# Variants of an antibody Fv against small nuclear ribonucleoprotein G

The target is small nuclear ribonucleoprotein G: MSKAHPPELKKFMDKKLSLKLNGGRLVQGILRGFDPFMNLVIDECVEMATSGQQNNIGMVVIRGNSIIMLEALERV

The starting Fv, numbered sequentially along each chain: VH: QVQLQESGPGLVKPSQTLSLTCSFSGFSLDDEVIRVGWIRQPSGKGLEWLAYIGYKDKKSYNPSLKSRLTISKDTSKNQVSLKITSVTAADTAVYFCARRYALILDYWGQGTLVTVSS VL: DIQMTQSTSSLSASVGDRVTITCRASQRIGVAVAWYQQKPGKAVKLLIYYAPILFSGVPSRFSGSGSGTDYTLTISSLQQEDFATYFCQQYRSEPWTFGQGTKLEIK

Predicted starting complex, target first:
């Protein structure tokens, strides 16, 4: 079975993204890798707390099933 | 079904050029996220990455071997080739080709043994 | 260059055992780690990528973990087919480098 490559991910490589996650979590960082299931490697990742505090969490993997919304913060 | 298969000469004399071909199916190098690369394993030793080639002939080489390596592709035949010049006994190894999806080496061939011997 | 070190070259275990194989990077590599299984005469199989992500079709008894410089591959209940050599690999930066391997043998 062939899974569709997420159509926008390849053009977002090395671009800063904003991700809305399950549970109301918001993170931003630079896309460094992905897979066909929308699992993402995000570098220089910052989690945006509801208080407005920003927490640096480094290079992380974001599970595709946790992503509600993805937005580029830089022009294509 | 993604498949890759290596072919090579088996035996090469020192100072000659080693030529390898990877034939693959189930994907295309016209996809920006796909590359095909070469990894080798000398007997009883670890794996060593050699080179990748992908979309629009973009290439990357292991810096320690770059002066001796040439990677190329034939998209119409679904083939990737690797040449290693001026071989020595240190180039004796099993040579694998593998598909790279983004950063992931997800499918490998079974490998082909190349022996450098007088 | 980033070195990947698997300090244990050989490890003996029995079917049903929980087995942990370790790998250390010479510098911080975040989640840029993969694990492979190699059996003689067979194609290398990807098990784990991006540090904890299980590759499609790999049994759930395999798991990966780690951060910073220290990474582990765990097999929660060893099966007969799991006796093989296991390699870690980093892809934080080129050249991509592999550990020397850990051979998992029948006790």
């Amino acid at each position: 079975m062939s899974k569709a490559h997420p159509p926008e991910l390849k053009k977002f490589m090395d671009k800063k993204l904003s991700l809305k996650l399950n549970g109301g979590r918001l993170v931003q960082g630079i896309l460094r890798g992905f897979d066909p299931f929308m699992n993402l490697v995000i570098d220089e990742c910052v989690e945006m707390a509801t208080s407005g505090q920003q927490n640096n969490i480094g290079m992380v993997v974001i599970r595709g099933n946790s992503i509600i919304m993805l937005e580029a913060l830089e022009r294509v | 079904q993604v498949q890759l298969q290596e072919s090579g000469p088996g035996l090469v004399k020192p100072s000659q050029t080693l030529s390898l071909t990877c034939s693959f199916s189930g994907f295309s190098l016209d996809d920006e996220v796909i590359r095909v690369g070469w990894i080798r394993q000398p007997s009883g030793k670890g794996l060593e990455w050699l080179a990748y080639i992908g979309y629009k002939d973009k290439k990357s080489y292991n810096p320690s071997l770059k002066s001796r390596l040439t990677i190329s592709k034939d998209t119409s035949k679904n083939q990737v080739s690797l040449k290693i010049t001026s071989v020595t006994a240190a180039d004796t190894a099993v040579y694998f080709c593998a598909r790279r999806y983004a950063l992931i080496l997800d499918y490998w061939g079974q490998g082909t043994l190349v022996t450098v011997s007088s | 260059d980033i070195q990947m070190t698997q300090s244990t070259s050989s490890l003996s275990a029995s079917v049903g055992d929980r087995v942990t194989i370790t790998c250390r990077a010479s510098q911080r590599i975040g989640v840029a780690v993969a694990w492979y299984q190699q059996k003689p005469g067979k194609a290398v199989k990807l098990l784990i990528y991006y540090a904890p992500i299980l590759f499609s079709g790999v049994p759930s008894r395999f798991s990966g973990s780690g951060s910073g410089t220290d990474y582990t591959l765990t097999i929660s209940s060893l099966q007969q087919e799991d006796f093989a050599t296991y390699f870690c690999q980093q892809y934080r930066s080129e050249p991509w480098t592999f550990g020397q391997g850990t051979k998992l043998e029948i006790k």

All structures and outcomes below reflect a computational prediction of the interface, and none is a laboratory measurement.

## Design 1

VH Glu32Trp replaces a glutamate that grazes target Lys10, and VL Arg92Met replaces an arginine that forms a salt bridge with target Asp43 and rests against Met59. The design is predicted to bind far more weakly than the start, which remains the working design. No reliable pose emerges, so the cause is uncertain: either the lost charge pair or the bulk of tryptophan could contribute.

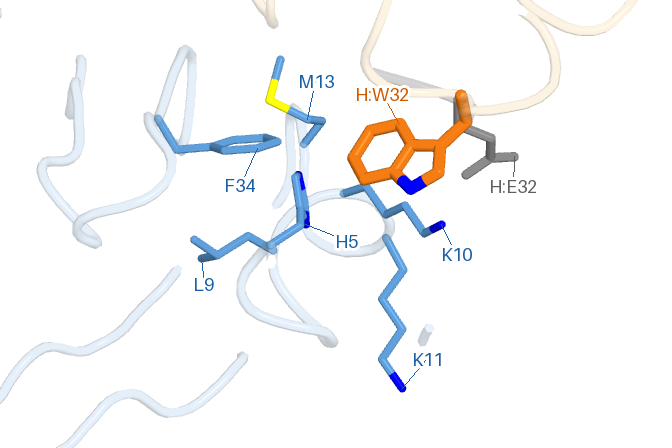
VH Glu32Trp is overlaid on the earlier pose, with the old side chain gray, the new one orange, and target residues including Leu9, Lys10 and Phe34 blue. Throughout, dashed lines are the polar contacts of just the one model drawn; the text counts only contacts that most of the models share.

## Design 2

VH Tyr101Phe and VH Ala102Thr alter neighbors in CDR-H3. The tyrosine lies against target Phe34, Asp35 and Pro36, while the alanine hardly reaches Phe34. Together the changes are predicted to boost binding, and both enter the working design.

VH Phe101 keeps only the contact with target Phe34, but VH Thr102 meets target Met13, Gly33 and Phe34 and hydrogen bonds to the Phe34 backbone. This closer fit may explain the gain, although neither change is isolated.

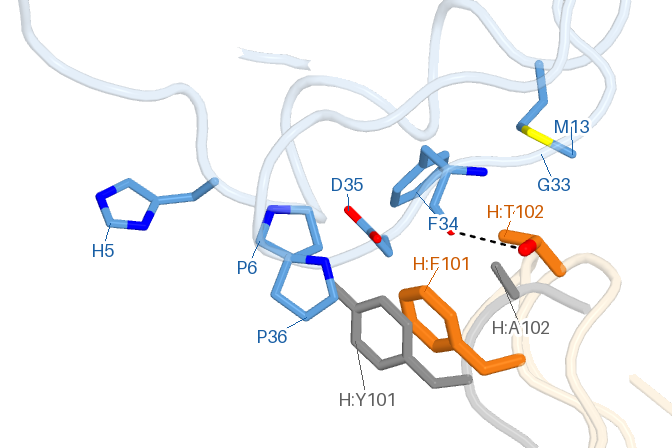
VH Tyr101Phe and Ala102Thr appear with target Met13, Gly33, Phe34, Asp35 and Pro36.

## Design 3

VH Thr102Asn exchanges the threonine that contacts target Met13, Gly33 and Phe34 for an amide side chain. The result is inferior by the score, so threonine stays. Asparagine still touches target Gly33 and Phe34 but loses Met13 and the backbone hydrogen bond, and VH Leu103 leaves target Gly33 and Val41. In this background, asparagine appears to seat the loop less well.

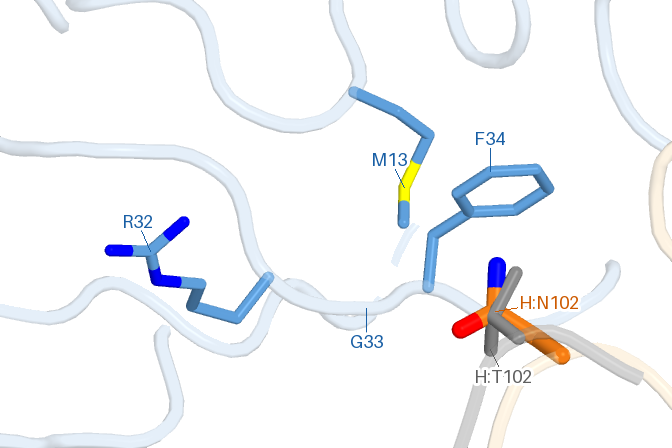
VH Thr102Asn is shown beside target Met13, Arg32, Gly33 and Phe34.

## Design 4

VH Thr102Asn now accompanies VL Ala32Leu in CDR-L1. The threonine bonds to the backbone of target Phe34, and the alanine only skims target Met59. This combination is predicted to bind much more tightly and becomes the working design.

VL Leu32 covers target Val41 and Met59, VH Asn102 now makes the backbone hydrogen bond, and VH Val33 and Phe101 reach target Pro6. VH Asp31 meanwhile gives up a salt bridge to target Lys10. Only the leucine distinguishes this design from design 3, so it accounts for the improvement, probably by filling space over a hydrophobic patch.

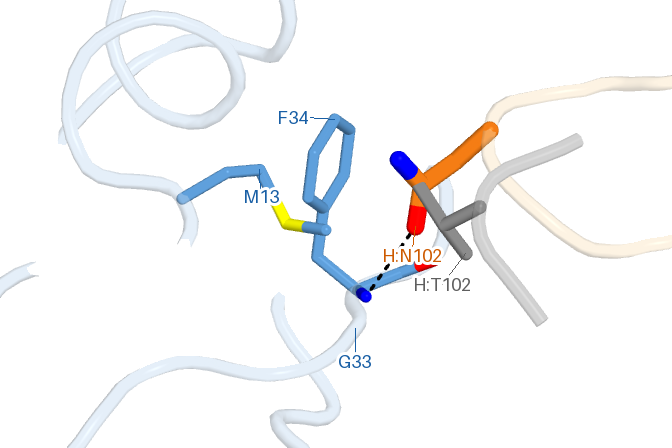
VH Thr102Asn is drawn with target Met13, Gly33 and Phe34.

## Design 5

VL Tyr49Glu replaces a framework tyrosine that lies against target Asp35 and hydrogen bonds to it, while VL Ser56Val replaces a serine at the edge of target Phe37. The pair is predicted to diminish binding sharply and is dropped. VL Val56 gains contact with target Phe37, but VL Glu49 loses the hydrogen bond and sets a negative charge beside target Asp35. Repulsion between the carboxylates plausibly adds to the cost.

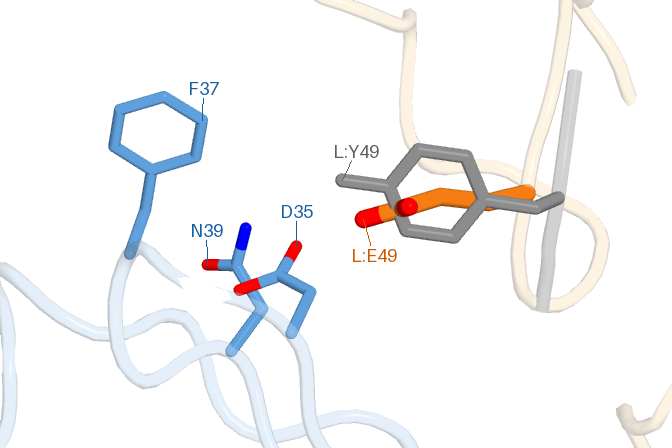
VL Tyr49Glu appears alongside target Asp35, Phe37 and Asn39.

## Design 6

VL Tyr49Thr shortens the partner of target Asp35, and VL Pro52Asn replaces a proline in faint contact with target Val61 and Arg63. By the score, the design is far inferior, and neither change is kept. Threonine scarcely reaches target Asp35, and asparagine engages no more than proline does. A hydroxyl on so short a side chain probably cannot span the gap, and removing proline may also loosen CDR-L2.

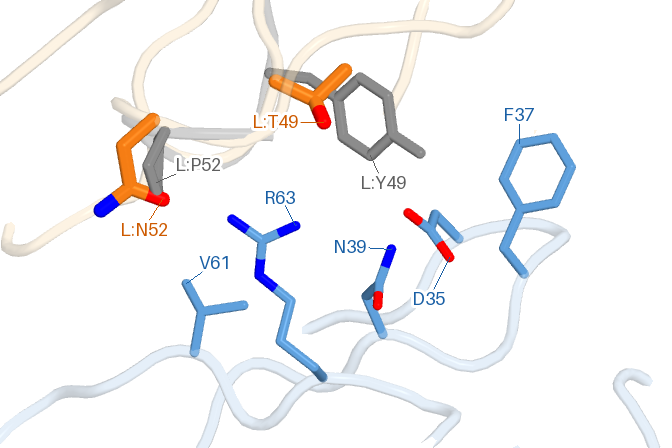
VL Tyr49Thr and Pro52Asn are shown with target Asp35, Phe37, Val61 and Arg63.

## Design 7

VH Phe101Tyr adds a hydroxyl to the ring contacting target Pro6, Phe34, Asp35 and Pro36, and VL Tyr49Trp enlarges the residue bonded to target Asp35. The Fv is predicted to bind much more weakly, so the working design stands. VL Trp49 touches target Asp35 without a hydrogen bond, and VH Tyr101 loses target Pro6. Either loss could matter, suggesting that aromatic residues are not freely interchangeable here.

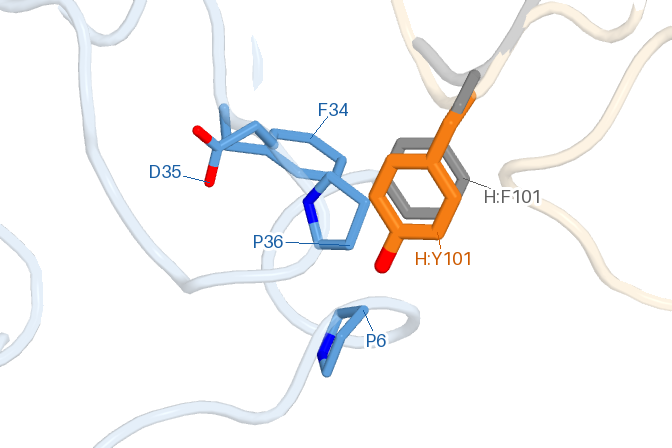
VH Phe101Tyr is seen among target Pro6, Phe34, Asp35 and Pro36.

## Design 8

VL Leu32Trp and VL Ile53Tyr introduce aromatic rings where leucine covers target Val41 and Met59 and isoleucine meets target Asn39 and Val61. These changes are predicted to diminish binding greatly and are set aside. The complex cannot be modelled with confidence. Crowding by one or both larger side chains is a possible cause.

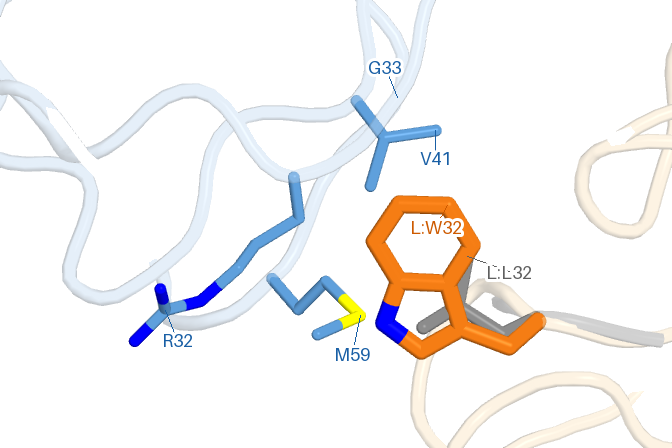
VL Leu32Trp is superimposed on the earlier pose near target Arg32, Gly33, Val41 and Met59.

## Design 9

VL Tyr91Ser removes a CDR-L3 ring that has no consistent contact with the target. The variant is superior by the score and becomes the working design. Serine has no consistent target contact either, so the contacts do not explain the gain. An indirect effect on neighboring loops is possible.

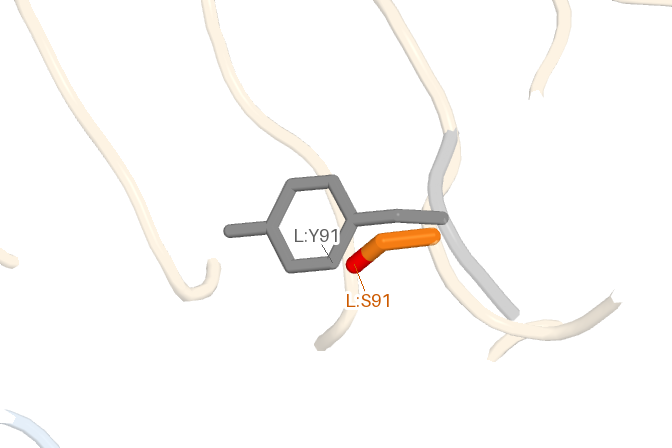
VL Tyr91Ser is shown with no target residue near enough to draw.

## Design 10

VL Val31Asp puts a charge where valine nestles against target Val41, Met59 and Val61. The design is predicted to bind far more weakly, and valine is retained. The pose shifts: aspartate keeps target Val61 and forms a salt bridge with Arg63 but leaves Val41 and Met59, while VH Val33 and Phe101 lose target Pro6. The new charge pair apparently cannot repay the lost hydrophobic contact.

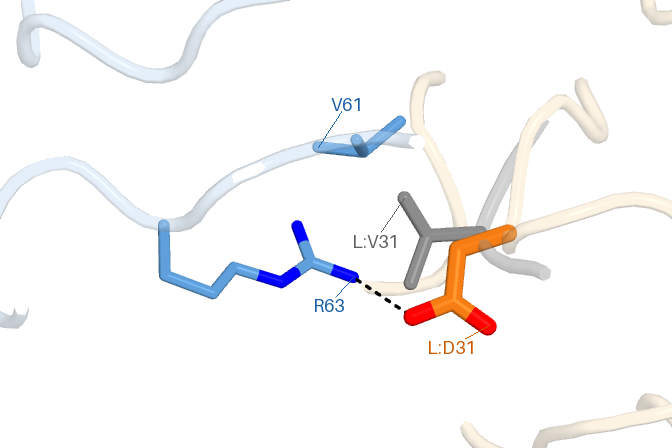
VL Val31Asp appears with target Val61 and Arg63, with the earlier binder overlaid on the new pose.

## Design 11

VL Tyr49Val is a lone change to the tyrosine that hydrogen bonds to target Asp35. It is predicted to diminish binding and is not carried forward. Valine makes only marginal contact with that aspartate, although VL Ile53 and Ser56 pick up target Arg63 and Phe37, respectively. Glutamate, threonine, tryptophan and valine all lose the hydrogen bond, which suggests that the position needs tyrosine's combination of reach and hydroxyl.

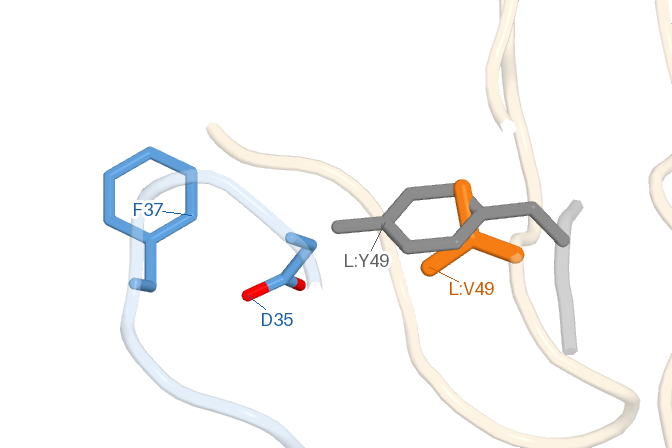
VL Tyr49Val is drawn beside target Asp35 and Phe37.

## Design 12

VH Asn102Thr replaces the asparagine bonded to the backbone of target Phe34, and VL Gly30Ser replaces a glycine that brushes target Met59. The outcome is markedly inferior by the score, leaving the working design unchanged.

Threonine keeps the hydrogen bond and adds target Met13 and Gly33, while serine bonds to the backbone of target Met59. These local gains do not explain the decline. VH Val33 and Phe101 do lose target Pro6, and CDR-L1 may depend on glycine's conformational freedom, but the two changes cannot be separated.

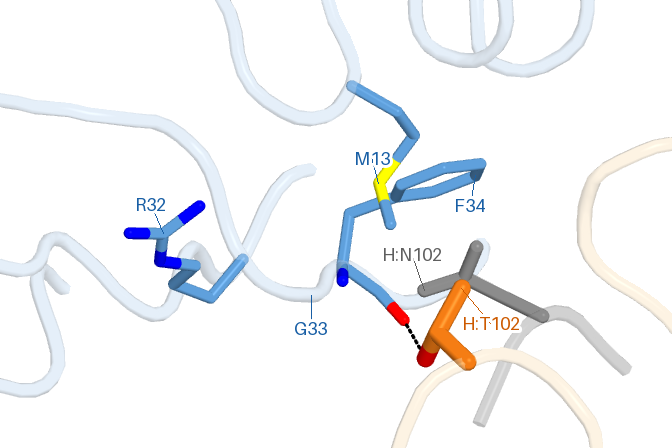
VH Asn102Thr is shown with target Met13, Arg32, Gly33 and Phe34.

## Design 13

VH Asp30Ser in CDR-H1 and VH Lys56Asn in CDR-H2 neutralize residues with no lasting target contact. The design is roughly equivalent by the score and is not adopted. Neither new residue engages the target, consistent with these positions contributing little to the interface.

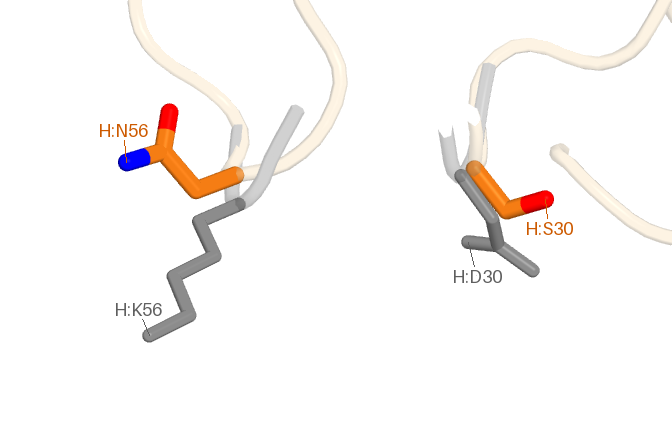
VH Asp30Ser and Lys56Asn appear without any target residue in drawing range.

## Design 14

VH Arg35Lys alters a positive residue close to the similarly charged target Lys10, and VH Asn102Asp alters the partner of the target Phe34 backbone. Predicted binding is about the same, and the working design is kept. Lysine makes no persistent target contact, while aspartate preserves both the packing and the hydrogen bond at target Phe34. That bond may matter more than the charge at VH 102, though the changes could also offset each other.

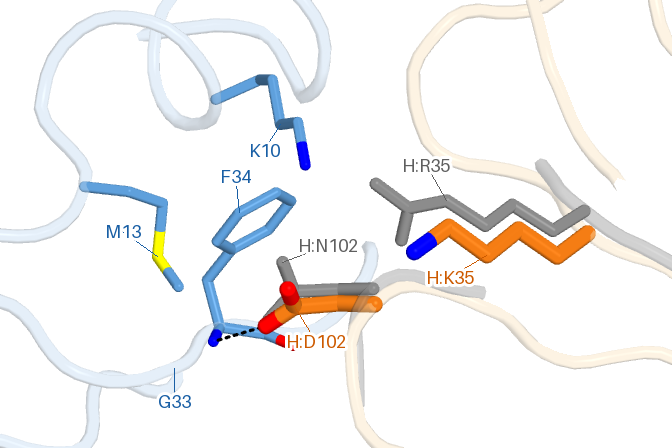
VH Asn102Asp and Arg35Lys are drawn with target Lys10, Met13, Gly33 and Phe34.

## Design 15

VH Phe101Met replaces the ring lying against target Pro6, Phe34, Asp35 and Pro36, and VL Gly30Pro replaces the glycine near target Met59. The variant is predicted to bind much more weakly and is discarded. Proline gains contact with target Met59, but methionine only grazes target Phe34, and VH Ile104 loses target Asp35. A flexible chain probably covers this surface less well than a flat ring, and proline may separately strain CDR-L1.

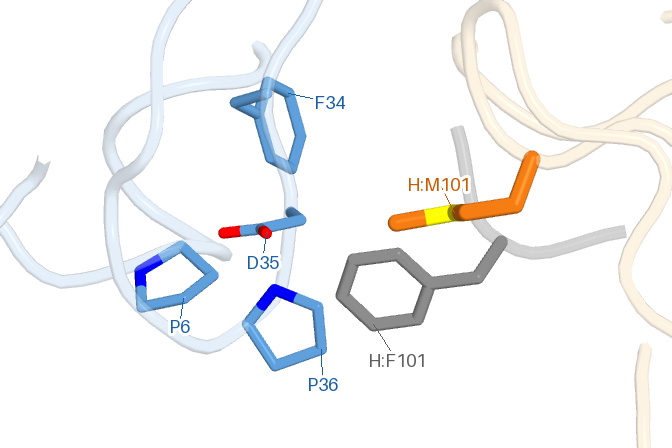
VH Phe101Met appears among target Pro6, Phe34, Asp35 and Pro36.

## Design 16

VH Glu32Trp changes a residue whose backbone hydrogen bonds to target Lys10, and VL Pro52Glu changes the proline bordering target Val61 and Arg63. The design is predicted to bind about as tightly as the working design, which stays in place.

Tryptophan contacts target Leu9, Lys10 and Phe34, while glutamate meets target Val61 and forms a salt bridge with Arg63. The departure of VH Val33 and Phe101 from target Pro6 may cancel these gains. Tolerance of tryptophan here hints that VL Arg92Met is the costlier change in design 1, although the backgrounds differ.

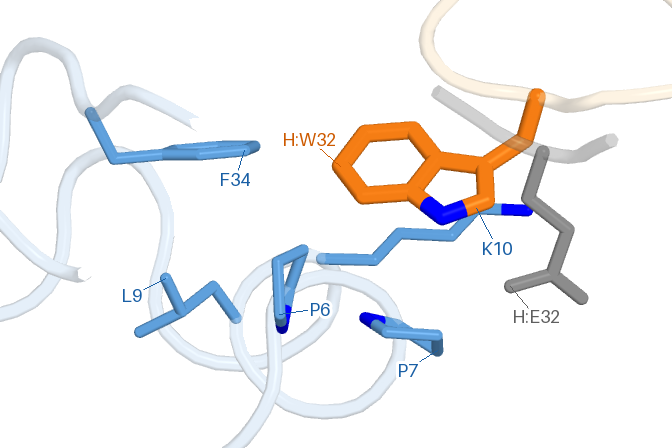
VH Glu32Trp is shown near target Pro6, Pro7, Leu9, Lys10 and Phe34.

## Design 17

VL Leu32Val shortens the side chain spanning target Val41 and Met59. The result is inferior by the score, so leucine remains. Valine reaches only target Val41, and elsewhere VH Val33 and Phe101 lose target Pro6 and VH Ile104 loses target Asp35. Like alanine, valine seems too short to cover the patch.

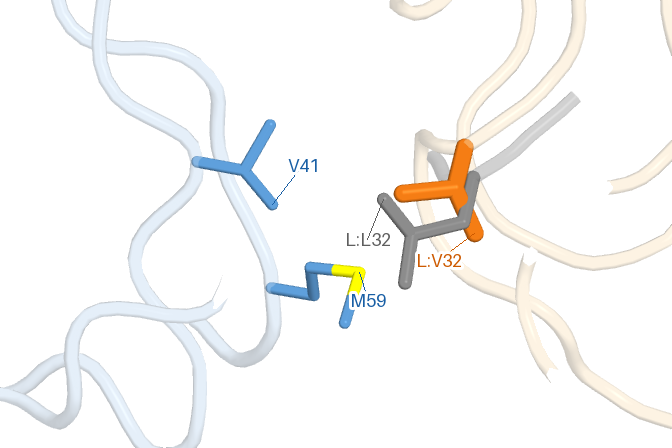
VL Leu32Val is drawn with target Val41 and Met59.

## The final design and what the predictions favor

Design 9 is the best overall and is predicted to bind far more tightly than the start, with a confidently modelled interface. It carries VH Tyr101Phe, VH Ala102Asn, VL Ala32Leu and VL Tyr91Ser.

Its sequence: VH: QVQLQESGPGLVKPSQTLSLTCSFSGFSLDDEVIRVGWIRQPSGKGLEWLAYIGYKDKKSYNPSLKSRLTISKDTSKNQVSLKITSVTAADTAVYFCARRFNLILDYWGQGTLVTVSS VL: DIQMTQSTSSLSASVGDRVTITCRASQRIGVLVAWYQQKPGKAVKLLIYYAPILFSGVPSRFSGSGSGTDYTLTISSLQQEDFATYFCQQSRSEPWTFGQGTKLEIK

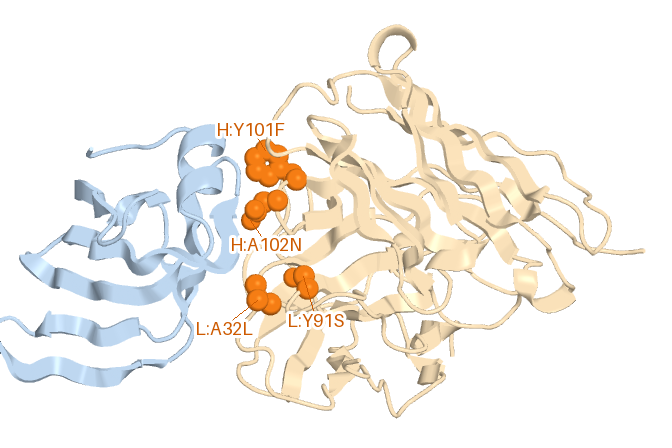
The whole final complex has the target in pale blue, the binder in pale orange, and side chains that differ from the start as orange spheres.

Over target Val41, Met59 and Val61, the predictions favor medium-sized aliphatic side chains: valine at VL 31 and leucine at VL 32, with VL Ile53 alongside. Aspartate at VL 31 and shorter residues at VL 32 fare worse, as do large aromatics placed together at VL 32 and 53.

Around target Phe34 and Asp35, they favor hydrogen bonds supported by aromatic packing. Tyrosine suits VL 49, where it bonds to the aspartate, and the unvaried VL Tyr50 bonds to the target Phe34 backbone. VH 102 suits a small polar residue that reaches the same backbone, with the best choice depending on its surroundings. Phenylalanine appears preferable at VH 101 and glycine at VL 30, though both are tested only in paired changes. Serine is favored over tyrosine at VL 91 without direct contact.

The predictions argue against placing an acid next to target Asp35 and against trading hydrophobic coverage for a peripheral salt bridge. Added contacts at the rim bring no predicted gain in designs that give up existing packing or the hydrogen bond to target Asp35.